The surface covered by the binder lay on a short chain dehydrogenase from Nocardioides, where the N-terminal loop sat beside a stretch running from a helix through a loop into a strand. It offered positively charged arginines, tryptophan rings and backbone groups available for hydrogen bonding. The binder was a helical miniprotein of 68 residues. All structures and effects on binding were computed, not measured.

Target sequence: MHLRWRLCVVVGGGTGPGHEVCLRLARAGAGLLVVDTDGAAAESTAELARSSRVSAWSLKADPTDDQDLDLLAARARDLGGADLVVITGVDPARGPDVAARLVAEPRMVGLVGDDDVRVAVAAVEHLGAAEPGTAVVIG

Starting binder: SLFYTLTKQQRIDVRNEAARQANIEWKAIIEEMYGPHPTMELLDKHEDLYGEIHDRKVDELVEEALAQ

Predicted complex (target, then binder):
């Protein structure tokens, strides 16, 4: 699947399943905005993503904070607007509110968290390639 | 490589701009070959070309950064 001209915003992208999603999306050609409360983890992930010949930016932001969501939305807009949003590392019930700040009328998809990060990553890659404007909540 | 003589921020900026420029050039080439809606199989066929364009853009941007 090719994501070559897509911008993917990954909330919780510095650690855990979000980190793996970032690396997989970058290998599929996506540009990334890697968002995490741990700014150093977000930047480390973005640096690894750039080795796949894609653009990647990091942002320290807490998705439970409305001011940080405003900054996140503004940053995504400056980068050309999110085509795919992945949300992990927060209460899944927050997913729709976070996604709505990033994409108008997002197509919400919930992935039940499990130990098989590989399956979750494959689903995100497939969904992102097929339907721009999708928001995936992992967790 | 001269890329690693740049500062960390310069390396970030070079890689991000190289990808931006490579996407534009690669997209234009692909659309000239196949029109605006190529299949994913056709895009996969030309991933090596994307890599070549990207790496050339990195080299050009490194030279520009060092000349400043």

Along binder helix 1, I12 and R15 rested on target R50, while N16 and A19 covered target V54 to W57, and N23, W26 and K27 covered target R4 and W5. On helix 2, L43 and D44 lay against target H2, and E47, Y50, H54 and D55 faced the target's R4 and R53. Each round mutated the running best, initially this design.

Round 1 tested E47->K + D55->K, which was predicted to weaken binding greatly. The two helix 2 carboxylates had formed salt bridges with target R4 and R53, respectively, and the variant could not be placed reliably on the target. Lysines facing arginines probably replaced attraction with repulsion, although the cost of each reversal was not separated.

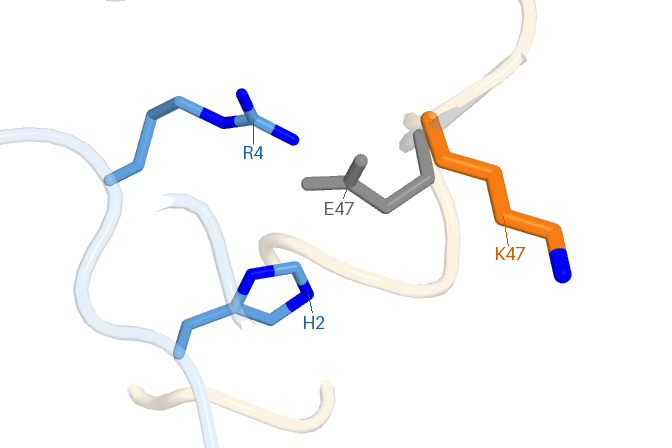
E47->K is laid onto the earlier pose, with the old side chain gray, the new one orange, and target H2 and R4 blue. Each close-up shows one of several predicted models, with close polar atoms joined by dashes; the text goes by what most predictions agree on, which may be fewer bonds.

In round 2, M40->E on helix 2 was predicted to be beneficial. Methionine had only grazed target H2, whereas glutamate lay against it and formed a hydrogen bond. A carboxylate can accept a hydrogen bond from a histidine ring, a plausible source of the gain. This variant became the running best.

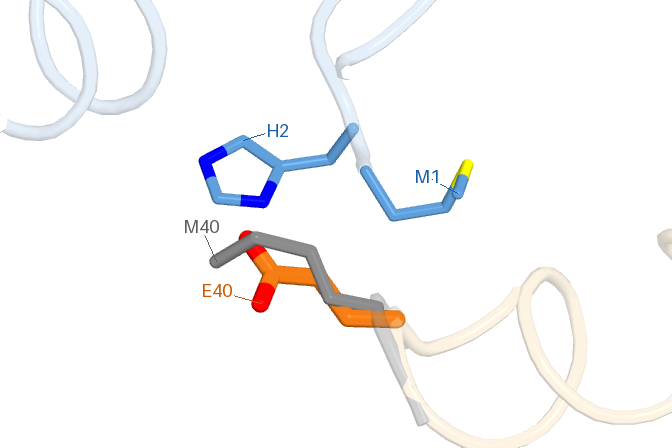
M40->E is shown with target M1 and H2.

Round 3 combined I12->D + N16->Y + K27->W on helix 1 and was predicted to be strongly deleterious. The original residues had contacted target R50, S55 to W57, and W5, respectively. The binder now adopted another pose, with Y16 at target R24 and A28, W27 on target R53, and D12 near the like charge of target E125. Loss of the N16 hydrogen bonds to target S55 and A56 may have contributed.

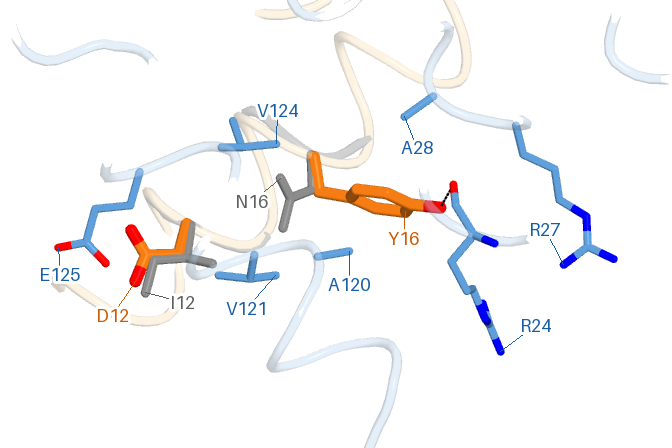
N16->Y and I12->D are shown near target R24, A28, V121 and E125, with the old binder laid onto the new pose.

D44->G, in round 4, was predicted to be neutral. In the running best this helix 2 aspartate only brushed target M1, and glycine made similarly marginal contact with target H2. The side chain apparently contributed little, and the mutation was not kept.

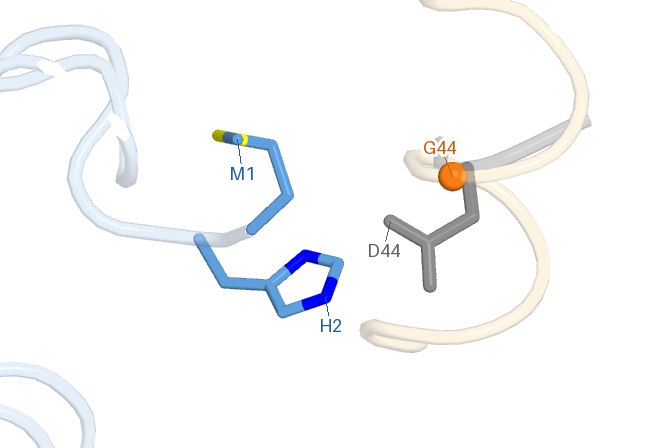
D44->G is shown beside target M1 and H2.

Round 5 tried E40->D, with essentially no change in predicted binding. The shorter acid still lay against target H2 but lost the hydrogen bond. That bond alone was therefore unlikely to explain round 2, and an acidic group near the histidine may have been enough. E40 stayed.

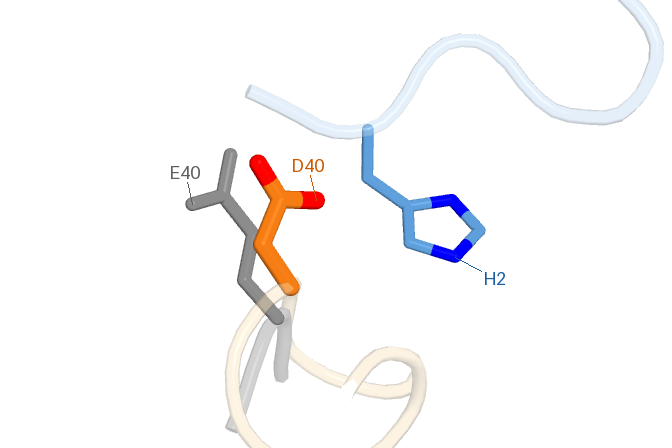
E40->D is shown next to target H2.

The mutation in round 6, I12->Q, was predicted to weaken binding. Both side chains rested on target R50, and glutamine added a hydrogen bond to target E43, so the contacts did not explain the loss. Possibly isoleucine better suited the nonpolar stem of the arginine, while an exposed hydrogen bond gained little in competition with water.

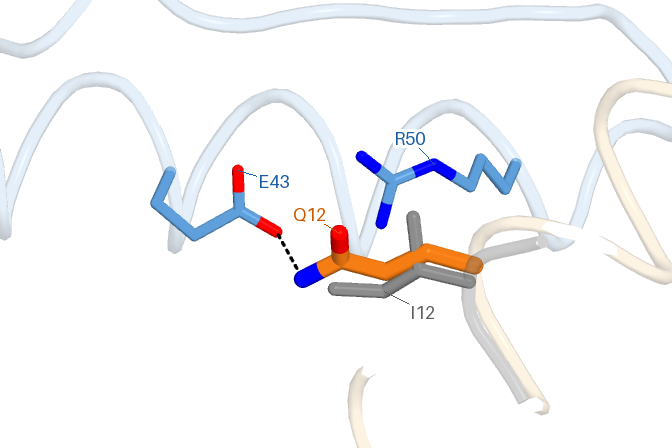
I12->Q is shown with target E43 and R50.

Round 7 paired R15->Q + Y50->F and was predicted to strengthen binding. On helix 1, glutamine kept the contact with target R50 while removing a positive charge beside it. On helix 2, phenylalanine stayed against target R4 but gave up the tyrosine's hydrogen bonds to R4 and the R53 backbone. Reduced repulsion or more favorable ring packing could have helped, but neither mutation was tested alone. Both entered the running best.

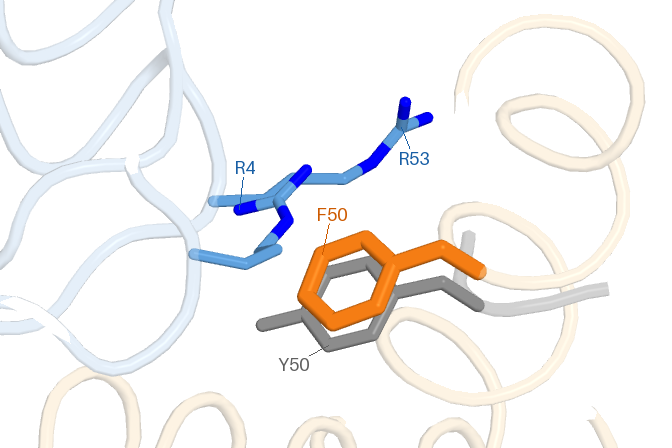
Y50->F is shown with target R4 and R53.

For round 8, N23->G + F50->L was predicted to be deleterious. N23 had rested on target W5 and made a backbone hydrogen bond to it, while F50 had covered target R4. The smaller replacements scarcely reached those partners. New hydrogen bonds from binder E40 and D44 to target M1 and H2 apparently did not compensate, and glycine may also have loosened helix 1.

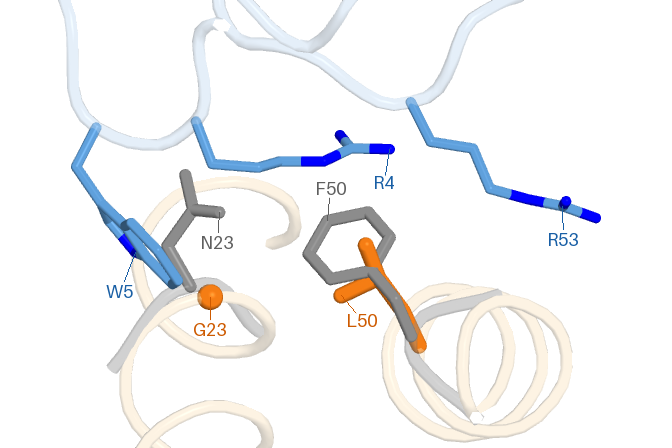
N23->G and F50->L are shown with target R4, W5 and R53.

Round 9 introduced N16->L + W26->H, which was predicted to weaken binding severely. No dependable pose emerged. Leucine lacked the amide with which N16 could bond to the target strand, and histidine offered less surface than the tryptophan that had spanned target H2, R4 and W5. Either loss could have unseated helix 1.

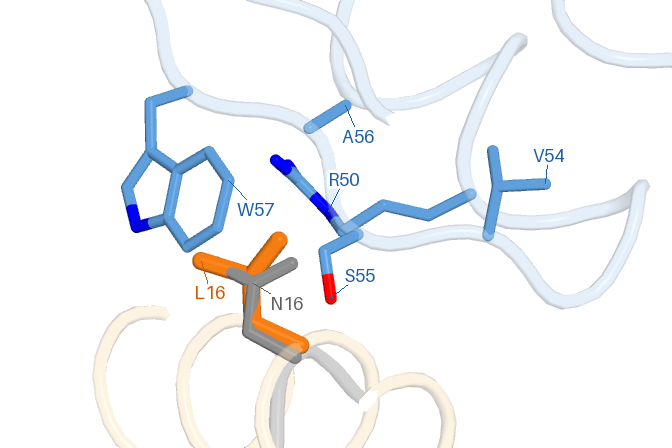
N16->L is laid onto the earlier pose beside target S55, A56 and W57.

The single mutation E47->S, in round 10, was predicted to be highly deleterious. E47 had formed a salt bridge with target R4 and a hydrogen bond with target H2, and without it the binder's placement became uncertain. Serine was uncharged and probably too short to reach either partner. Removing this acid was thus damaging even without the charge reversals of round 1.

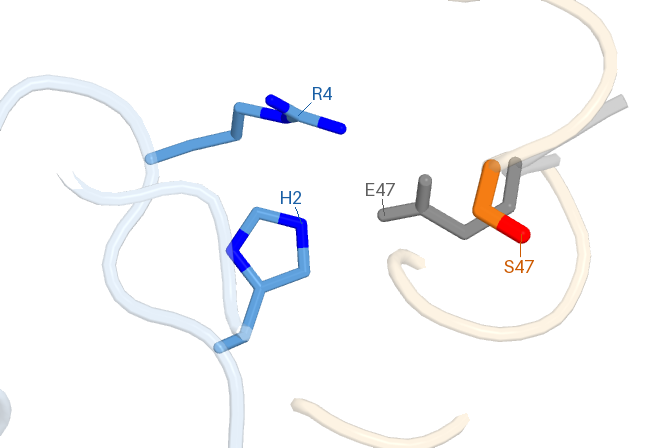
E47->S is laid onto the earlier pose near target H2 and R4.

In round 11, the predicted effect of H54->Y was neutral. Either ring on helix 2 lay against target R53, suggesting that both supplied an adequate flat surface for the arginine. The running best retained histidine.

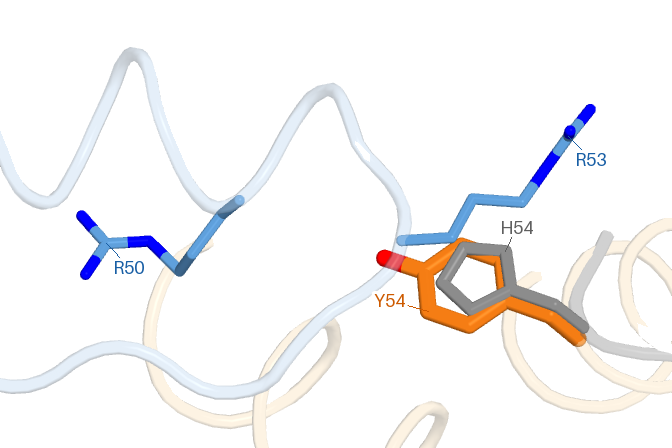
H54->Y is shown with target R50 and R53.

Round 12 tested F50->D + G51->D, and the pair was predicted to weaken binding. D50 exchanged ring packing for a salt bridge to target R4, and D51 formed another with target R53, which glycine had hardly contacted. Meanwhile, binder N23 lost its backbone hydrogen bond to target W5. Charge pairing apparently could not repay these losses, perhaps also because aspartate is costly to desolvate and poorly suited to helices.

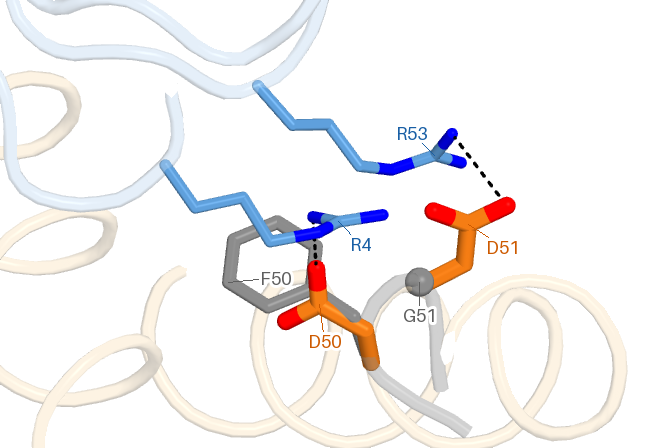
F50->D and G51->D are shown with target R4 and R53.

G51->A alone, in round 13, was predicted to be neutral. The added methyl group turned a glancing contact with target R53 into closer packing, but brought no clear benefit, so glycine remained.

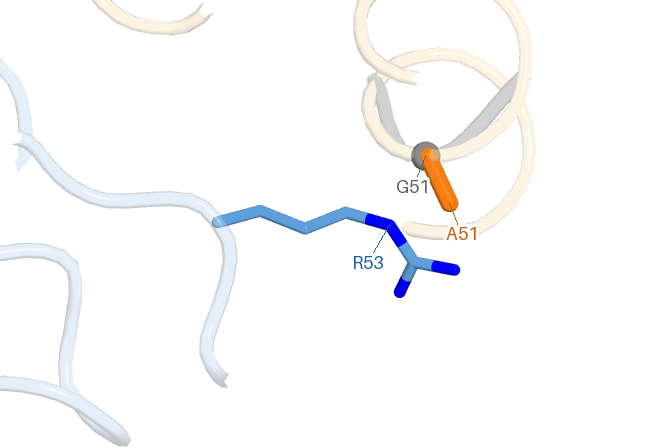
G51->A is shown beside target R53.

Round 14 brought K27->V + G51->Q, a combination predicted to be strongly deleterious. The long K27 side chain had lain on target W5, and G51 had sat just within reach of target R53. With no reliable pose, the cause was uncertain: valine may have been too short to cover the tryptophan, or glutamine too large for a space that had accepted alanine.

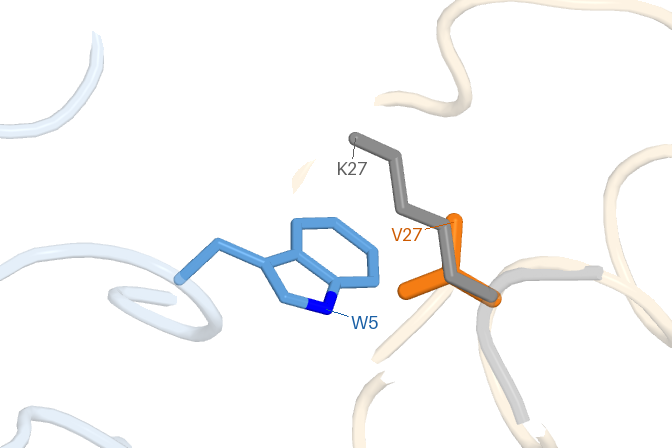
K27->V is laid onto the earlier pose next to target W5.

In round 15, E40->D + E47->Q + F50->K was predicted to weaken binding sharply. Again the binder could not be positioned with confidence. Since D40 had been tolerated beside target H2, the likelier causes lay at target R4, where glutamine removed the salt-bridging charge and lysine replaced an aromatic neighbor with a positive one.

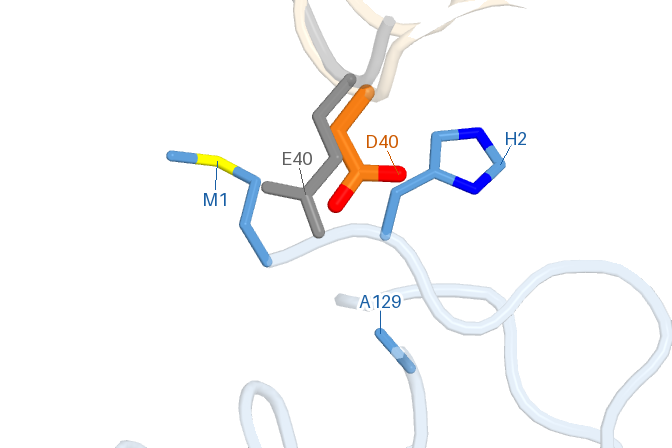
E40->D is laid onto the earlier pose with target M1, H2 and A129.

I12->H + D44->I + F50->W, in round 16, was predicted to be very deleterious. The variant had no trustworthy pose to inspect. D44 had only skimmed target M1 and H2, whereas I12 and F50 had packed against target R50 and R4. A more polar residue at 12 or an oversized ring at 50 might have disturbed that packing, but the effects were not separable.

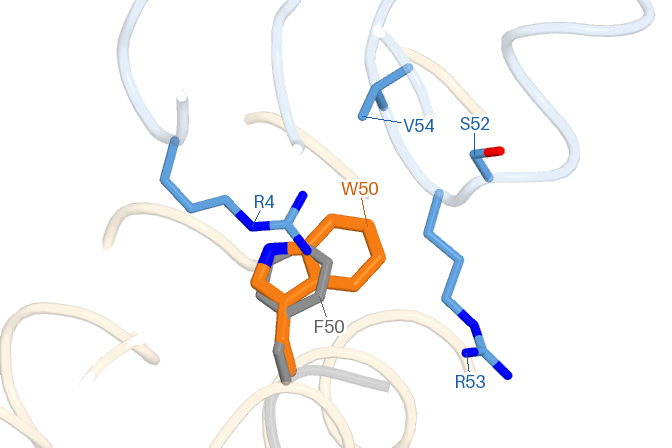
F50->W is laid onto the earlier pose near target R4, S52, R53 and V54.

Round 17 combined N16->Q + E40->S + L43->W and was predicted to weaken binding. Q16 still contacted target S55, A56 and W57, but the pose changed. Binder position 43 left target H2 and W5 for R6, and position 40 left target H2 for M1 and E131. The bulky tryptophan may have displaced this end of helix 2, although loss of the acid could also have mattered.

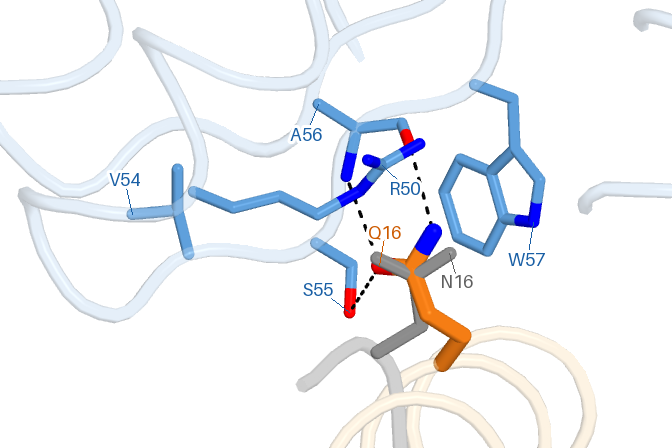
N16->Q is shown with target R50 and V54 through W57.

The pair in round 18, L43->F + D44->Q, was predicted to be deleterious. Leucine had touched both target H2 and W5, but phenylalanine kept only W5, while Q44 settled against H2. Binder N23 also lost its backbone hydrogen bond to target W5, suggesting that these helix 2 mutations had disturbed the seating of helix 1.

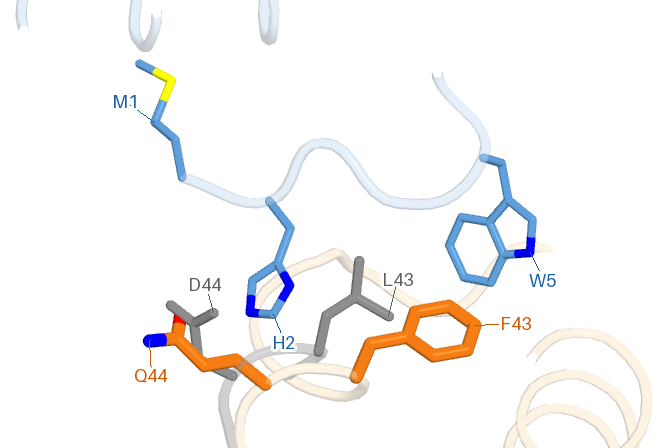
L43->F and D44->Q are shown with target M1, H2 and W5.

Round 19 tested W26->F + G51->A + H54->Y, which was predicted to strengthen binding. F26 kept the contact with target W5 but released H2 and R4, and binder E47 lost its salt bridge to R4. A51 and Y54 packed against target R53, now joined by F50. Because the mutations at 51 and 54 had each been neutral, the gain could have come from F26 or from the combination, perhaps through a snugger fit around R53. All three were kept.

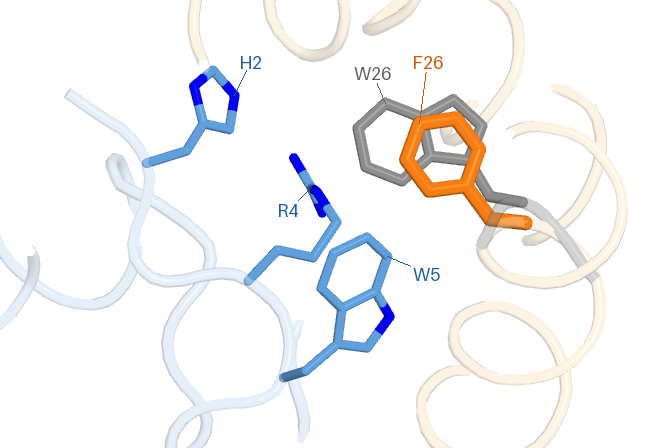
W26->F is shown with target H2, R4 and W5.

This variant was the best overall, carrying R15->Q + W26->F + M40->E + Y50->F + G51->A + H54->Y. It had a confidently modelled interface and was predicted to bind far more strongly than the starting design.

Final binder: SLFYTLTKQQRIDVQNEAARQANIEFKAIIEEMYGPHPTEELLDKHEDLFAEIYDRKVDELVEEALAQ

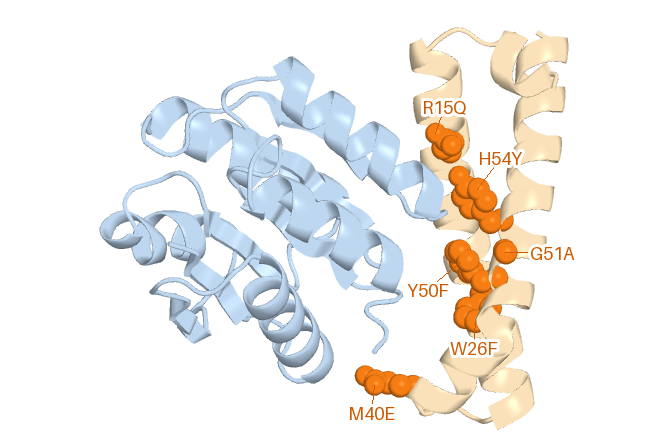
The final complex is shown with the target pale blue, the binder pale orange, and side chains that differ from the start as orange spheres.

On binder helix 1, the predictions favored nonpolar I12 and uncharged Q15 against target R50, with Q15 forming a hydrogen bond in the final complex. The amide of N16 and the small A19 covered target V54 to W57. Target W5 was surrounded by N23, aromatic F26, the long K27 side chain and, from helix 2, L43. Further along helix 2, F50 spanned target R4 and R53, while small A51, aromatic Y54 and acidic D55 gathered around R53. An acid at 40 was preferred to methionine, and glutamate at 47 strongly preferred to serine, though neither was a principal contact in the final pose.

The predictions disfavored added positive charge facing the target's arginines, loss of the amide at binder position 16, larger rings at 43, and polar contacts gained at the expense of packing. Much of this evidence came from combined mutations, so it supported an overall pattern more firmly than any single choice: close packing on the target's arginines and W5, with hydrogen bonds to its strand and acids placed nearby.